# A helical minibinder against a DUF3658 domain

The site on this DUF3658 domain-containing protein from Gammaproteobacteria posed a problem of mixed chemistry. A partly nonpolar helical face lay among both acidic and basic residues, so a binder had to cover the one while accommodating the others. All structures here were computed, and every effect on binding came from a calculated assessment of the interface rather than from an experiment.

Target sequence: MDQSGRNDTMTIDSDEDRLPDAEELKLIAALSEARIRAIAAALLAAASADWRKLAFLVAHAMTGPARARGIPDVYYAERVHQLIAKGVLEARGNLSRMRYCKVRLSEQLRSSRIQT

Starting binder: MSIEEMVGYFYKLFVRMGLSEKRAAKAARQIGEFAKNAKDFKEFLRLAKNYLKNEVGLSKKDVRESLRLALHLFAENVDDPKALKYVREVLAE

Backbone model:
Amino acid sequence: MDQSGRNDTMTIDSDEDRLPDAEELKLIAALSEARIRAIAAALLAAASADWRKLAFLVAHAMTGPARARGIPDVYYAERVHQLIAKGVLEARGNLSRMRYCKVRLSEQLRSSRIQT
Amino acid sequence: MSIEEMVGYFYKLFVRMGLSEKRAAKAARQIGEFAKNAKDFKEFLRLAKNYLKNEVGLSKKDVRESLRLALHLFAENVDDPKALKYVREVLAE
């Protein structure tokens, strides 16, 4: 049993629950800082003030210029979790299941954009 | 989520996978035709897998990524545990 609701229980039959395999971990470890930032930027660019599926952000990043060959979708979801942890995105729903979680720009970012 | 929007995402993915624009467009349109004509999401995934593997000739990993893209694009409308189980079985092969 996991301790928190954010990264806790996922169904064992969900592909969203799998861990990267050994080859994928090798590719992840080889990602440059620039590539990691590009992935995060692409994920953030897909977010808006409106609630949107976390899985949609992942789909957007995987199909654009930030895509890194061989990097699994669960890694992109982990990058969204990092944006949430930093307070850049707000989340609603089950964080551990990207198709059942919605995200939007944080209150702070929405307010800042309105003021400029 | 319109079929046209979905075709657009598959087109972009296929270009990023290294298909020429012409091949990517043809493949994406065929995926769109499967989406229009399949009776359910499970049949769509089966048709897409077979086509991408056997007709387009994508690698096992590229087929898997393409099927997961389909799942993520349909995330708003799909929570059928049988469809999710099918995706896992396909990707395990």
């Amino acid at each position: 049993m996991d301790q928190s609701g954010r990264n806790d229980t996922m169904t064992i039959d969900s592909d969203e629950d799998r861990l990267p395999d050994a080859e994928e971990l090798k590719l992840i470890a080889a990602l440059s800082e620039a590539r990691i930032r590009a992935i995060a930027a692409a994920l953030l660019a897909a977010a808006s003030a409106d609630w949107r599926k976390l899985a949609f952000l992942v789909a957007h990043a995987m199909t654009g210029p930030a895509r890194a060959r061989g990097i699994p979708d669960v890694y992109y979801a982990e990058r969204v979790h990092q944006l949430i942890a930093k307070g850049v995105l707000e989340a609603r729903g089950n964080l551990s299941r990207m198709r059942y979680c919605k995200v939007r720009l944080s209150e702070q970012l929405r307010s800042s954009r309105i003021q400029t | 989520m319109s079929i046209e929007e979905m075709v657009g995402y598959f087109y972009k993915l296929f270009v990023r996978m290294g298909l020429s624009e012409k091949r990517a467009a043809k493949a994406a349109r065929q995926i769109g035709e499967f989406a229009k004509n399949a009776k359910d999401f499970k049949e769509f995934l089966r048709l897409a897998k077979n086509y991408l593997k056997n007709e387009v000739g994508l690698s096992k990993k590229d087929v898997r990524e393409s099927l997961r893209l389909a799942l993520h694009l349909f995330a708003e409308n799909v929570d059928d545990p049988k469809a999710l189980k099918y995706v896992r079985e396909v990707l395990a092969e």

The 93-residue minibinder met the target mainly through helices 1 and 4. Each trial changed the running best, initially the starting binder, and was compared with it. All changes were to binder residues.

## The helical face and adjoining loop

Trial 1 combined p.Leu13Gln and p.Glu65Gln. Leu13 had rested against target Arg67, while Glu65 had formed a salt bridge with that arginine and touched target Met62. The modelled interaction got much weaker, and the variant could not be placed reliably on the target. Losing both a nonpolar neighbour and a countercharge may have left target Arg67 poorly accommodated.

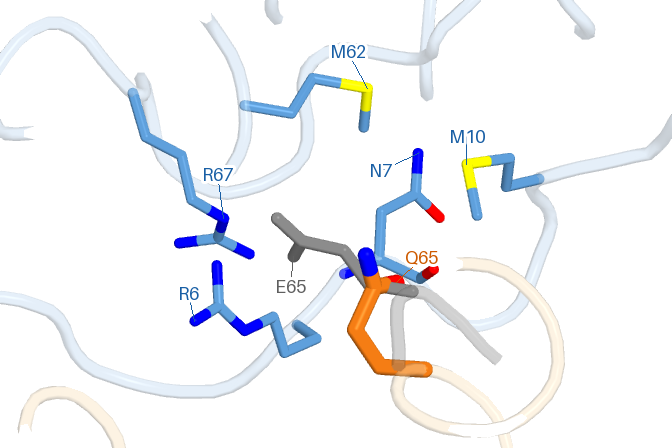
The p.Glu65Gln change with target residues including Met62 and Arg67, showing the old side chain in gray, the new one in orange and the target in blue. Here and below, any dashes link polar atoms that lie close in one sampled model; the description keeps to bonds found in a majority of the models.

Trial 2 paired p.Glu65Gln with p.Lys12Glu, which reversed the charge of a lysine lying against target Thr63. This was a far poorer predicted binder, again with no dependable placement. The shared loss of the Glu65 salt bridge was a plausible cause, although the change was never tested alone.

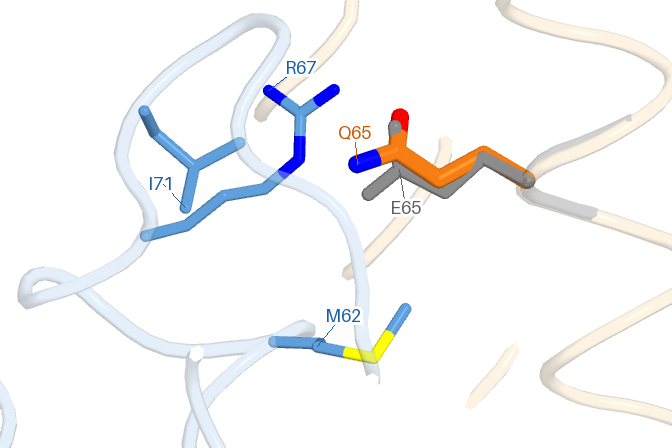
The p.Glu65Gln change, laid onto the earlier design's pose, with target Met62, Arg67 and Ile71.

In trial 3, p.Met17Ile altered a residue joined to target Arg69 by a backbone hydrogen bond, and p.Glu76Pro replaced one touching target Lys53. The pair was predicted to be very harmful, and the binding geometry was uncertain. Proline lacks a backbone NH and may have distorted helix 4, while the branched isoleucine may have suited helix 1 less well.

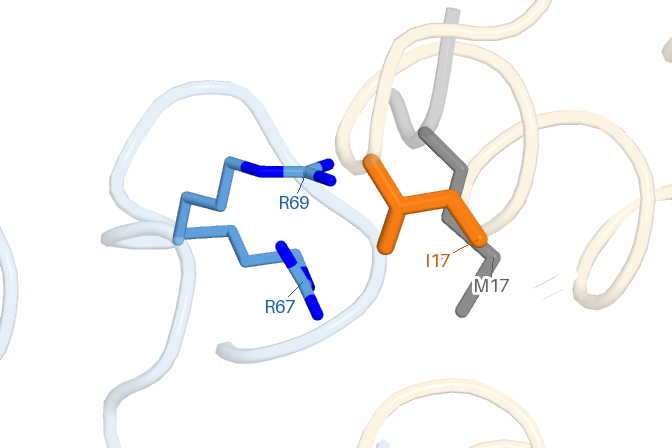
The p.Met17Ile change beside target Arg67 and Arg69.

Trial 4 introduced p.Tyr9Arg and p.Arg68Glu. Tyr9 had covered target Phe56, His60 and Thr63. Arg68 had formed a salt bridge with target Asp73, though it also lay near target Arg18 and Arg99. The modelled interaction got much weaker, with no trustworthy arrangement of the complex. Putting a charge in place of an aromatic ring, and an acid beside an aspartate, could each have contributed.

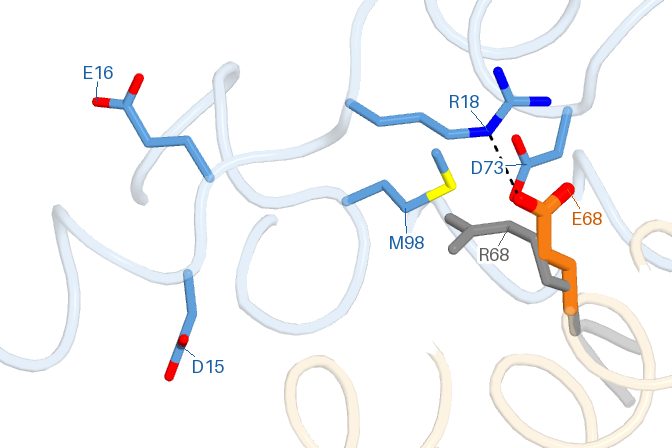
The p.Arg68Glu change with target residues including Arg18, Asp73 and Met98.

## The charged rim and helix 1

Trial 5 reversed charges with p.Glu21Lys and p.Arg88Glu. Glu21 had made no lasting target contact, whereas Arg88 had hydrogen-bonded to the backbone of target Asp13 and touched target Asp15. The result was a much better predicted binder and became the running best. Lys21 stayed clear of the target, and Glu88 only grazed target Arg18. Elsewhere, binder Arg68 settled against target Arg18 and binder Leu69 reached target Met62. An acid may have suited the neighbourhood of that arginine, but these modest contacts did not fully explain the gain.

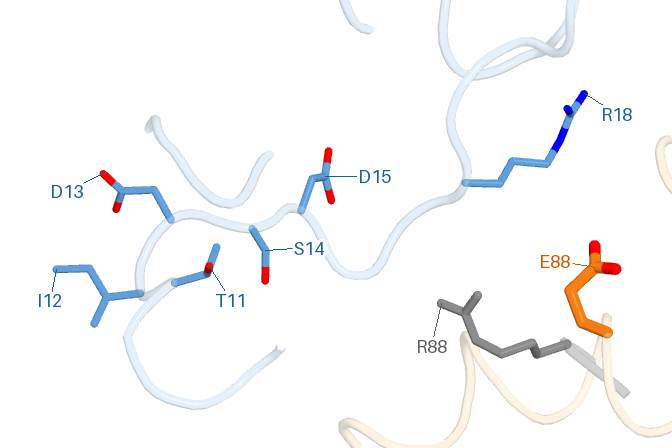
The p.Arg88Glu change with target residues including Asp13, Asp15 and Arg18.

Trial 6 brought together p.Tyr9Leu, p.Lys61Tyr and p.Leu71Trp. Tyr9 had lain on target Phe56 and Thr63, Lys61 had paired with target Asp21 and Glu23, and Leu71 had brushed target Arg99. The combination was predicted to be very harmful. Leu9 kept only target Thr63, Tyr61 lay against target Glu23 without a salt bridge, and binder Leu69 left target Met62. Closer packing of Trp71 on target Arg99 and new salt bridges from binder Asp62 and Arg64 apparently could not compensate.

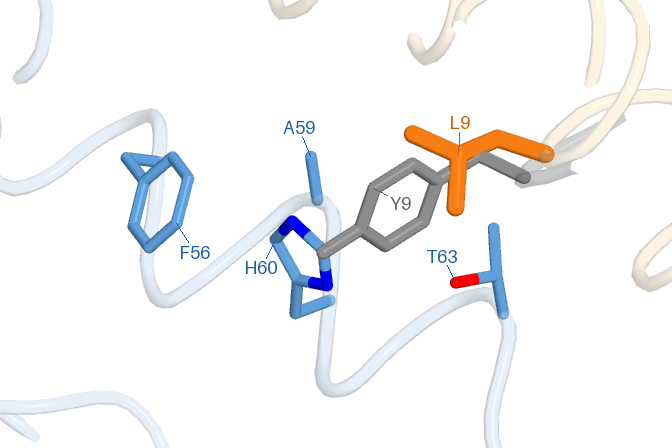
The p.Tyr9Leu change with target Phe56, Ala59, His60 and Thr63.

Trial 7 made the changes p.Arg64Lys and p.Arg68Gln. Both arginines had touched the like-charged target Arg18, and Arg68 had also formed salt bridges with target Asp17 and Asp73. The modelled interaction got far weaker. Lys64 paired with target Asp21 and Glu24 but remained near target Arg18, while Gln68 hydrogen-bonded to the backbone of target Asp73. The lost charge at position 68 may have mattered, as may the loss of packing between binder Leu69 and target Met62.

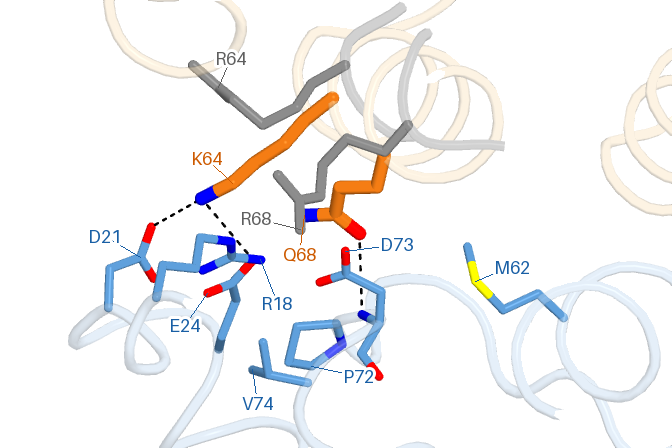
The p.Arg68Gln and p.Arg64Lys changes with target residues including Arg18, Asp21, Glu24 and Asp73.

Trial 8 combined p.Tyr9Leu, at the contact with target Phe56 and Thr63, with p.Arg16Tyr. Arg16 had lain along target Gly64 and Pro65 and made a backbone hydrogen bond with target Arg67. This gave a much poorer predicted binder. Tyr16 spread along target Thr63, Gly64, Pro65 and Arg67 but lost the hydrogen bond. Leu9 touched target His60 and Thr63 but missed Phe56, and binder Leu69 again left target Met62. The smaller side chain at position 9 may have loosened the central packing.

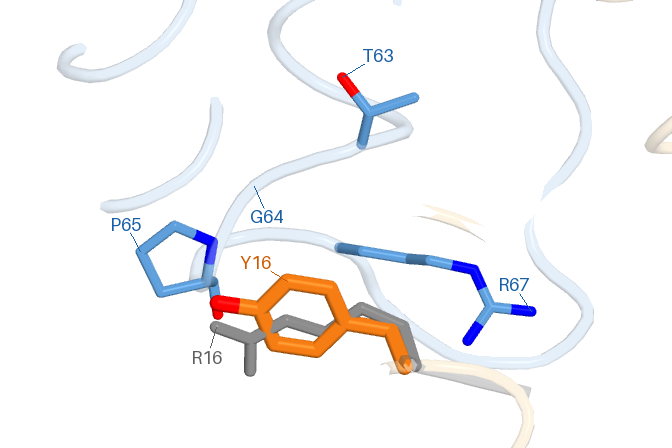
The p.Arg16Tyr change with target Thr63, Gly64, Pro65 and Arg67.

In trial 9, p.Arg64Glu replaced an arginine pressed against target Arg18, and p.Glu76Ala shortened the side chain touching target Lys53. The modelled interaction got stronger, and both changes were carried forward. Glu64 lay near the like-charged target Glu24, and Ala76 had no persistent contact. Binder Asp79 gained a salt bridge with target Lys53, while binder Arg68 lost its bridge to target Asp73. Relief of repulsion near target Arg18 and the new pairing with Lys53 were both plausible reasons.

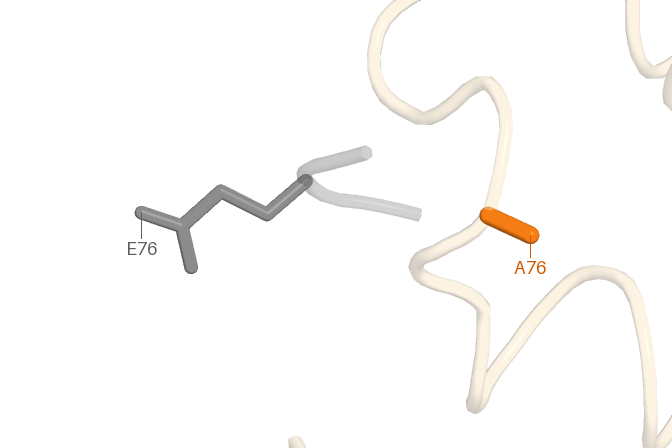
The p.Glu76Ala change, with the old binder laid onto the new pose and no target residue near enough to draw.

## Outlying positions and helix 4

Trial 10 tested p.Val63Ile and p.Lys82Arg, at positions without regular target contact. They were predicted to be harmless but brought no gain, so the running best stood. Neither new residue engaged the target, as might be expected of conservative changes away from the interface. The salt bridge between binder Asp79 and target Lys53 disappeared without evident cost.

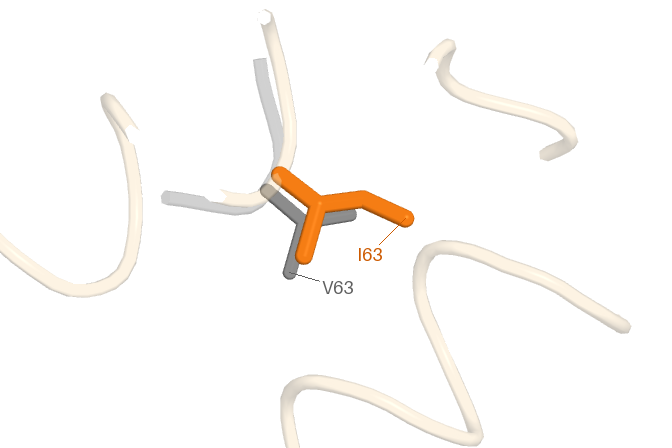
The p.Val63Ile change, with no target residue close enough to show.

Trial 11 applied p.Tyr9His to the ring on target Phe56 and Thr63, and p.Leu13Met to the leucine against target Arg67. The modelled interaction weakened greatly. His9 hydrogen-bonded to target Thr63 but gave up Phe56, Met13 shifted from target Arg67 to Thr63, and binder Leu69 lost target Met62. A polar contact seemed a poor exchange for that nonpolar coverage.

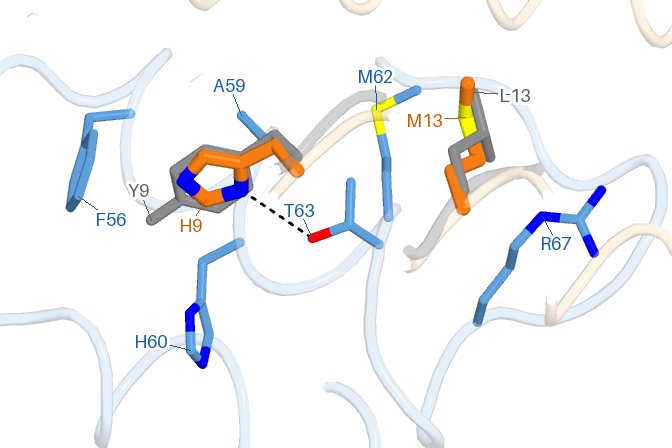
The p.Tyr9His and p.Leu13Met changes with target residues including Phe56, Thr63 and Arg67.

Trial 12 combined p.Phe74Arg, p.Lys82Arg and p.Tyr86Asp, none of whose original residues had consistently touched the target. The set was predicted to be helpful and became the running best. The new residues also stayed out of contact, so the interface offered no direct explanation. Since p.Lys82Arg had brought no gain in trial 10, replacing the aromatics may have mattered more, perhaps through the binder's own fold.

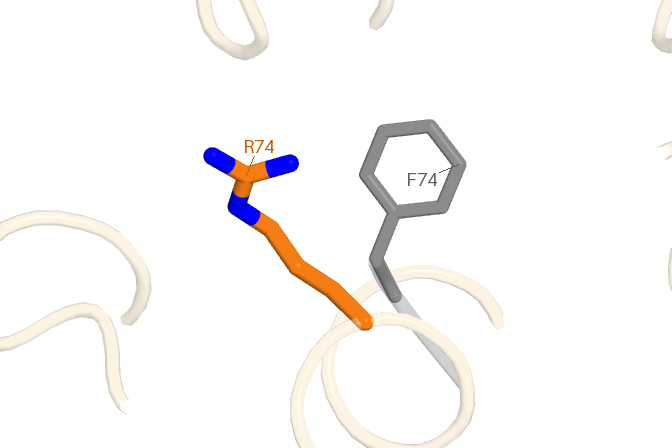
The p.Phe74Arg change, with no target residue within drawing range.

Trial 13 made the changes p.Glu65Met and p.Leu69Tyr. Glu65 had touched target Met62 and paired with target Arg67, and Leu69 had nestled among target Ala59, Met62 and Thr63. The variant was a far poorer predicted binder and could not be positioned with confidence. Tyrosine was probably too bulky for that space, and methionine, like glutamine earlier, offered the arginine no countercharge.

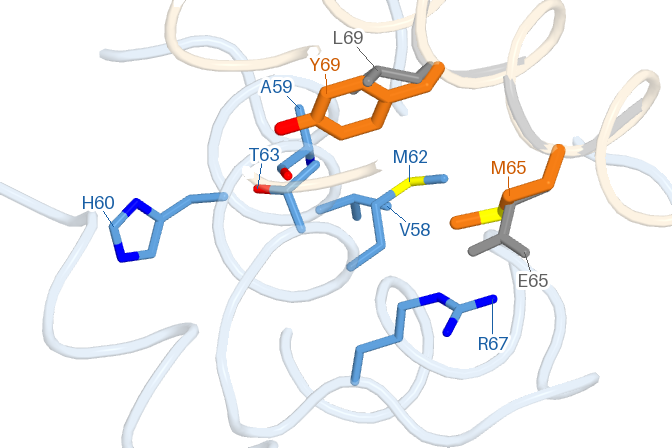
The p.Leu69Tyr and p.Glu65Met changes, laid onto the earlier design's pose, with target residues including Ala59, Met62, Thr63 and Arg67.

Trial 14 introduced p.Leu71Ile, p.Asp79Glu and p.Asp80Leu. Leu71 had rested on target Arg99, Asp79 had paired with target Lys53 and touched target Tyr100, and Asp80 had skimmed target Arg99 and Tyr100. Together they were predicted to be very harmful. Ile71 kept its contact, but Glu79 and Leu80 made no lasting ones. The short aspartates may have shaped this binder loop, since losing the Lys53 salt bridge had cost little in trial 10.

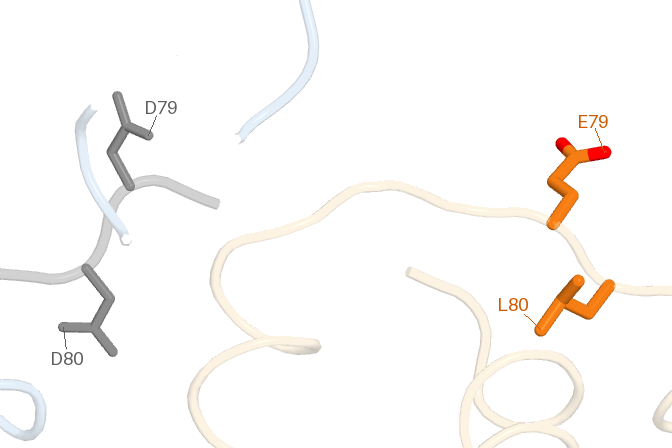
The p.Asp79Glu and p.Asp80Leu changes, with the old binder laid onto the new pose and no target residue near enough to draw.

## The target's loops

Trial 15 combined p.Tyr9Phe, p.Arg16His and p.Arg68Gln. Tyr9 had covered target Phe56, His60 and Thr63, Arg16 had followed the target loop from Gly64 to Arg67, and Arg68 had touched target Arg18 and Asp73. The modelled interaction got weaker. Phe9 kept target Phe56 and Thr63 and traded His60 for Ala59, while His16 preserved the loop contacts. Gln68 only grazed target Met62 and Asp73, and binder Glu65 left Met62. Thinner packing along helix 4 was a possible cause.

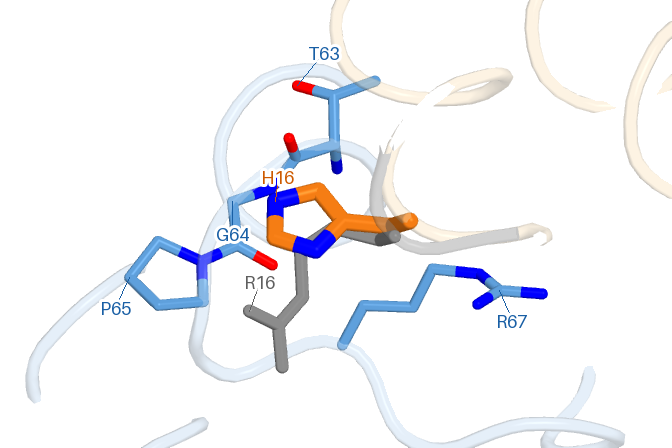
The p.Arg16His change with target Thr63, Gly64, Pro65 and Arg67.

Trial 16 tried p.Arg16Lys at the same target loop, with p.Leu69Ile at the contact with target Ala59, Met62 and Thr63. The modelled interaction was essentially unchanged, and neither change was kept. Lys16 retained only the backbone hydrogen bond with target Arg67, Ile69 still touched target Met62 and Thr63, and binder Tyr9 gained a hydrogen bond to target His60. Preserving charge at position 16 and aliphatic size at position 69 may have sufficed.

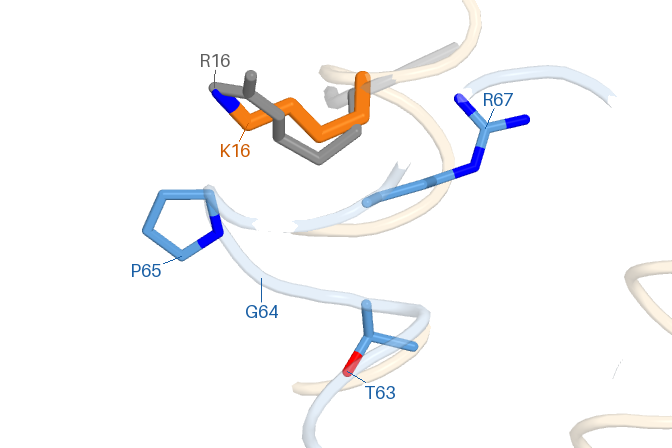
The p.Arg16Lys change beside target Thr63, Gly64, Pro65 and Arg67.

In trial 17, p.Asp62Asn neutralised a residue in marginal contact with target Arg67 and Arg69, and p.Leu84Phe enlarged one touching target Asp15 and Arg99. The pair was predicted to be harmless, and the running best was retained. Asn62 still brushed target Arg67, and Phe84 lay on target Arg99 and Tyr100. Backbone hydrogen bonds were gained with target Gly64 and Lys53 and lost with target Arg69, so gains and losses may have balanced.

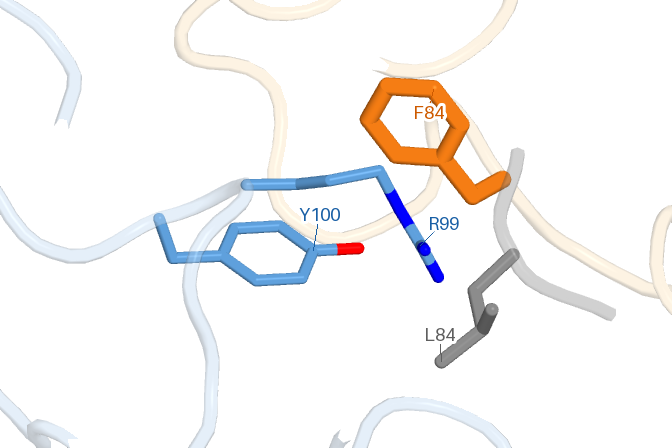
The p.Leu84Phe change, with the old binder laid onto the new pose, beside target Arg99 and Tyr100.

Trial 18 paired p.Arg16His, again at the target's Gly64 loop, with p.Arg68Glu, where the arginine had touched target Arg18 and Asp73. This was a poorer predicted binder. His16 hydrogen-bonded with target Gly64 and Arg67 but left Pro65, and Glu68 sat against the like-charged target Asp73. Repulsion between the acids could have contributed, as could the loss of a full positive charge at position 16.

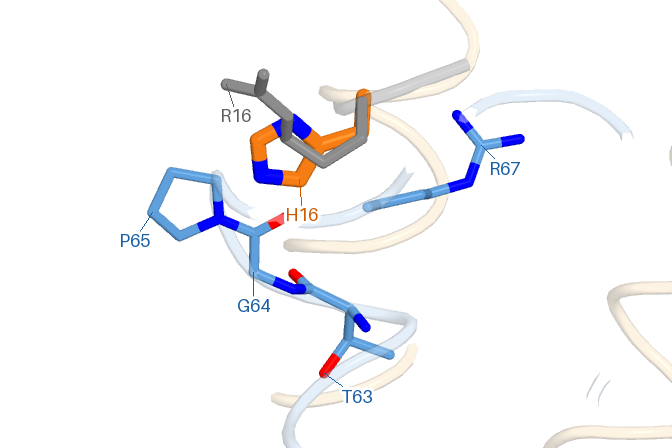
The p.Arg16His change next to target Thr63, Gly64, Pro65 and Arg67.

## What the target wanted from a binder

The best design overall came from trial 12 and was a much better predicted binder than the start, with a confidently modelled interface. It carried p.Glu21Lys, p.Arg64Glu, p.Phe74Arg, p.Glu76Ala, p.Lys82Arg, p.Tyr86Asp and p.Arg88Glu.

Final binder: MSIEEMVGYFYKLFVRMGLSKKRAAKAARQIGEFAKNAKDFKEFLRLAKNYLKNEVGLSKKDVEESLRLALHLRAANVDDPRALKDVEEVLAE

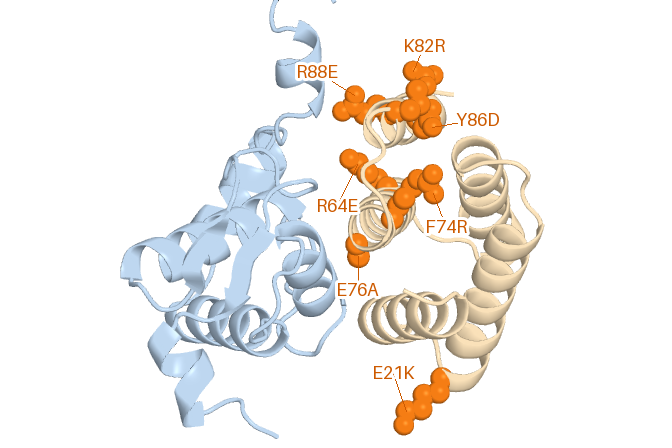
The whole final complex, with the target in pale blue, the binder in pale orange and side chains that differ from the start as orange spheres.

Because changes always came in groups, preferences at single positions remained inferences. At the centre, the predictions favored a large aromatic at binder position 9 over target Phe56 and Thr63, and leucine or isoleucine at position 69 against target Met62. They also favored binder Leu13 and an acidic Glu65 around target Arg67, with arginine or lysine at position 16. Binder His72 and Leu73 contacted the target's helical face but were never varied.

At the rim, the predictions favored keeping binder Lys61 near target acids, Arg68 beside target Asp73, Leu71 on target Arg99 and the loop aspartates at 79 and 80. The gains came with changes at or beyond the edge of the interface, including acids at binder positions 64 and 88. The predictions argued against small or charged side chains at position 9, loss of charge at 65 or 68, a bulky ring at 69 and proline at 76.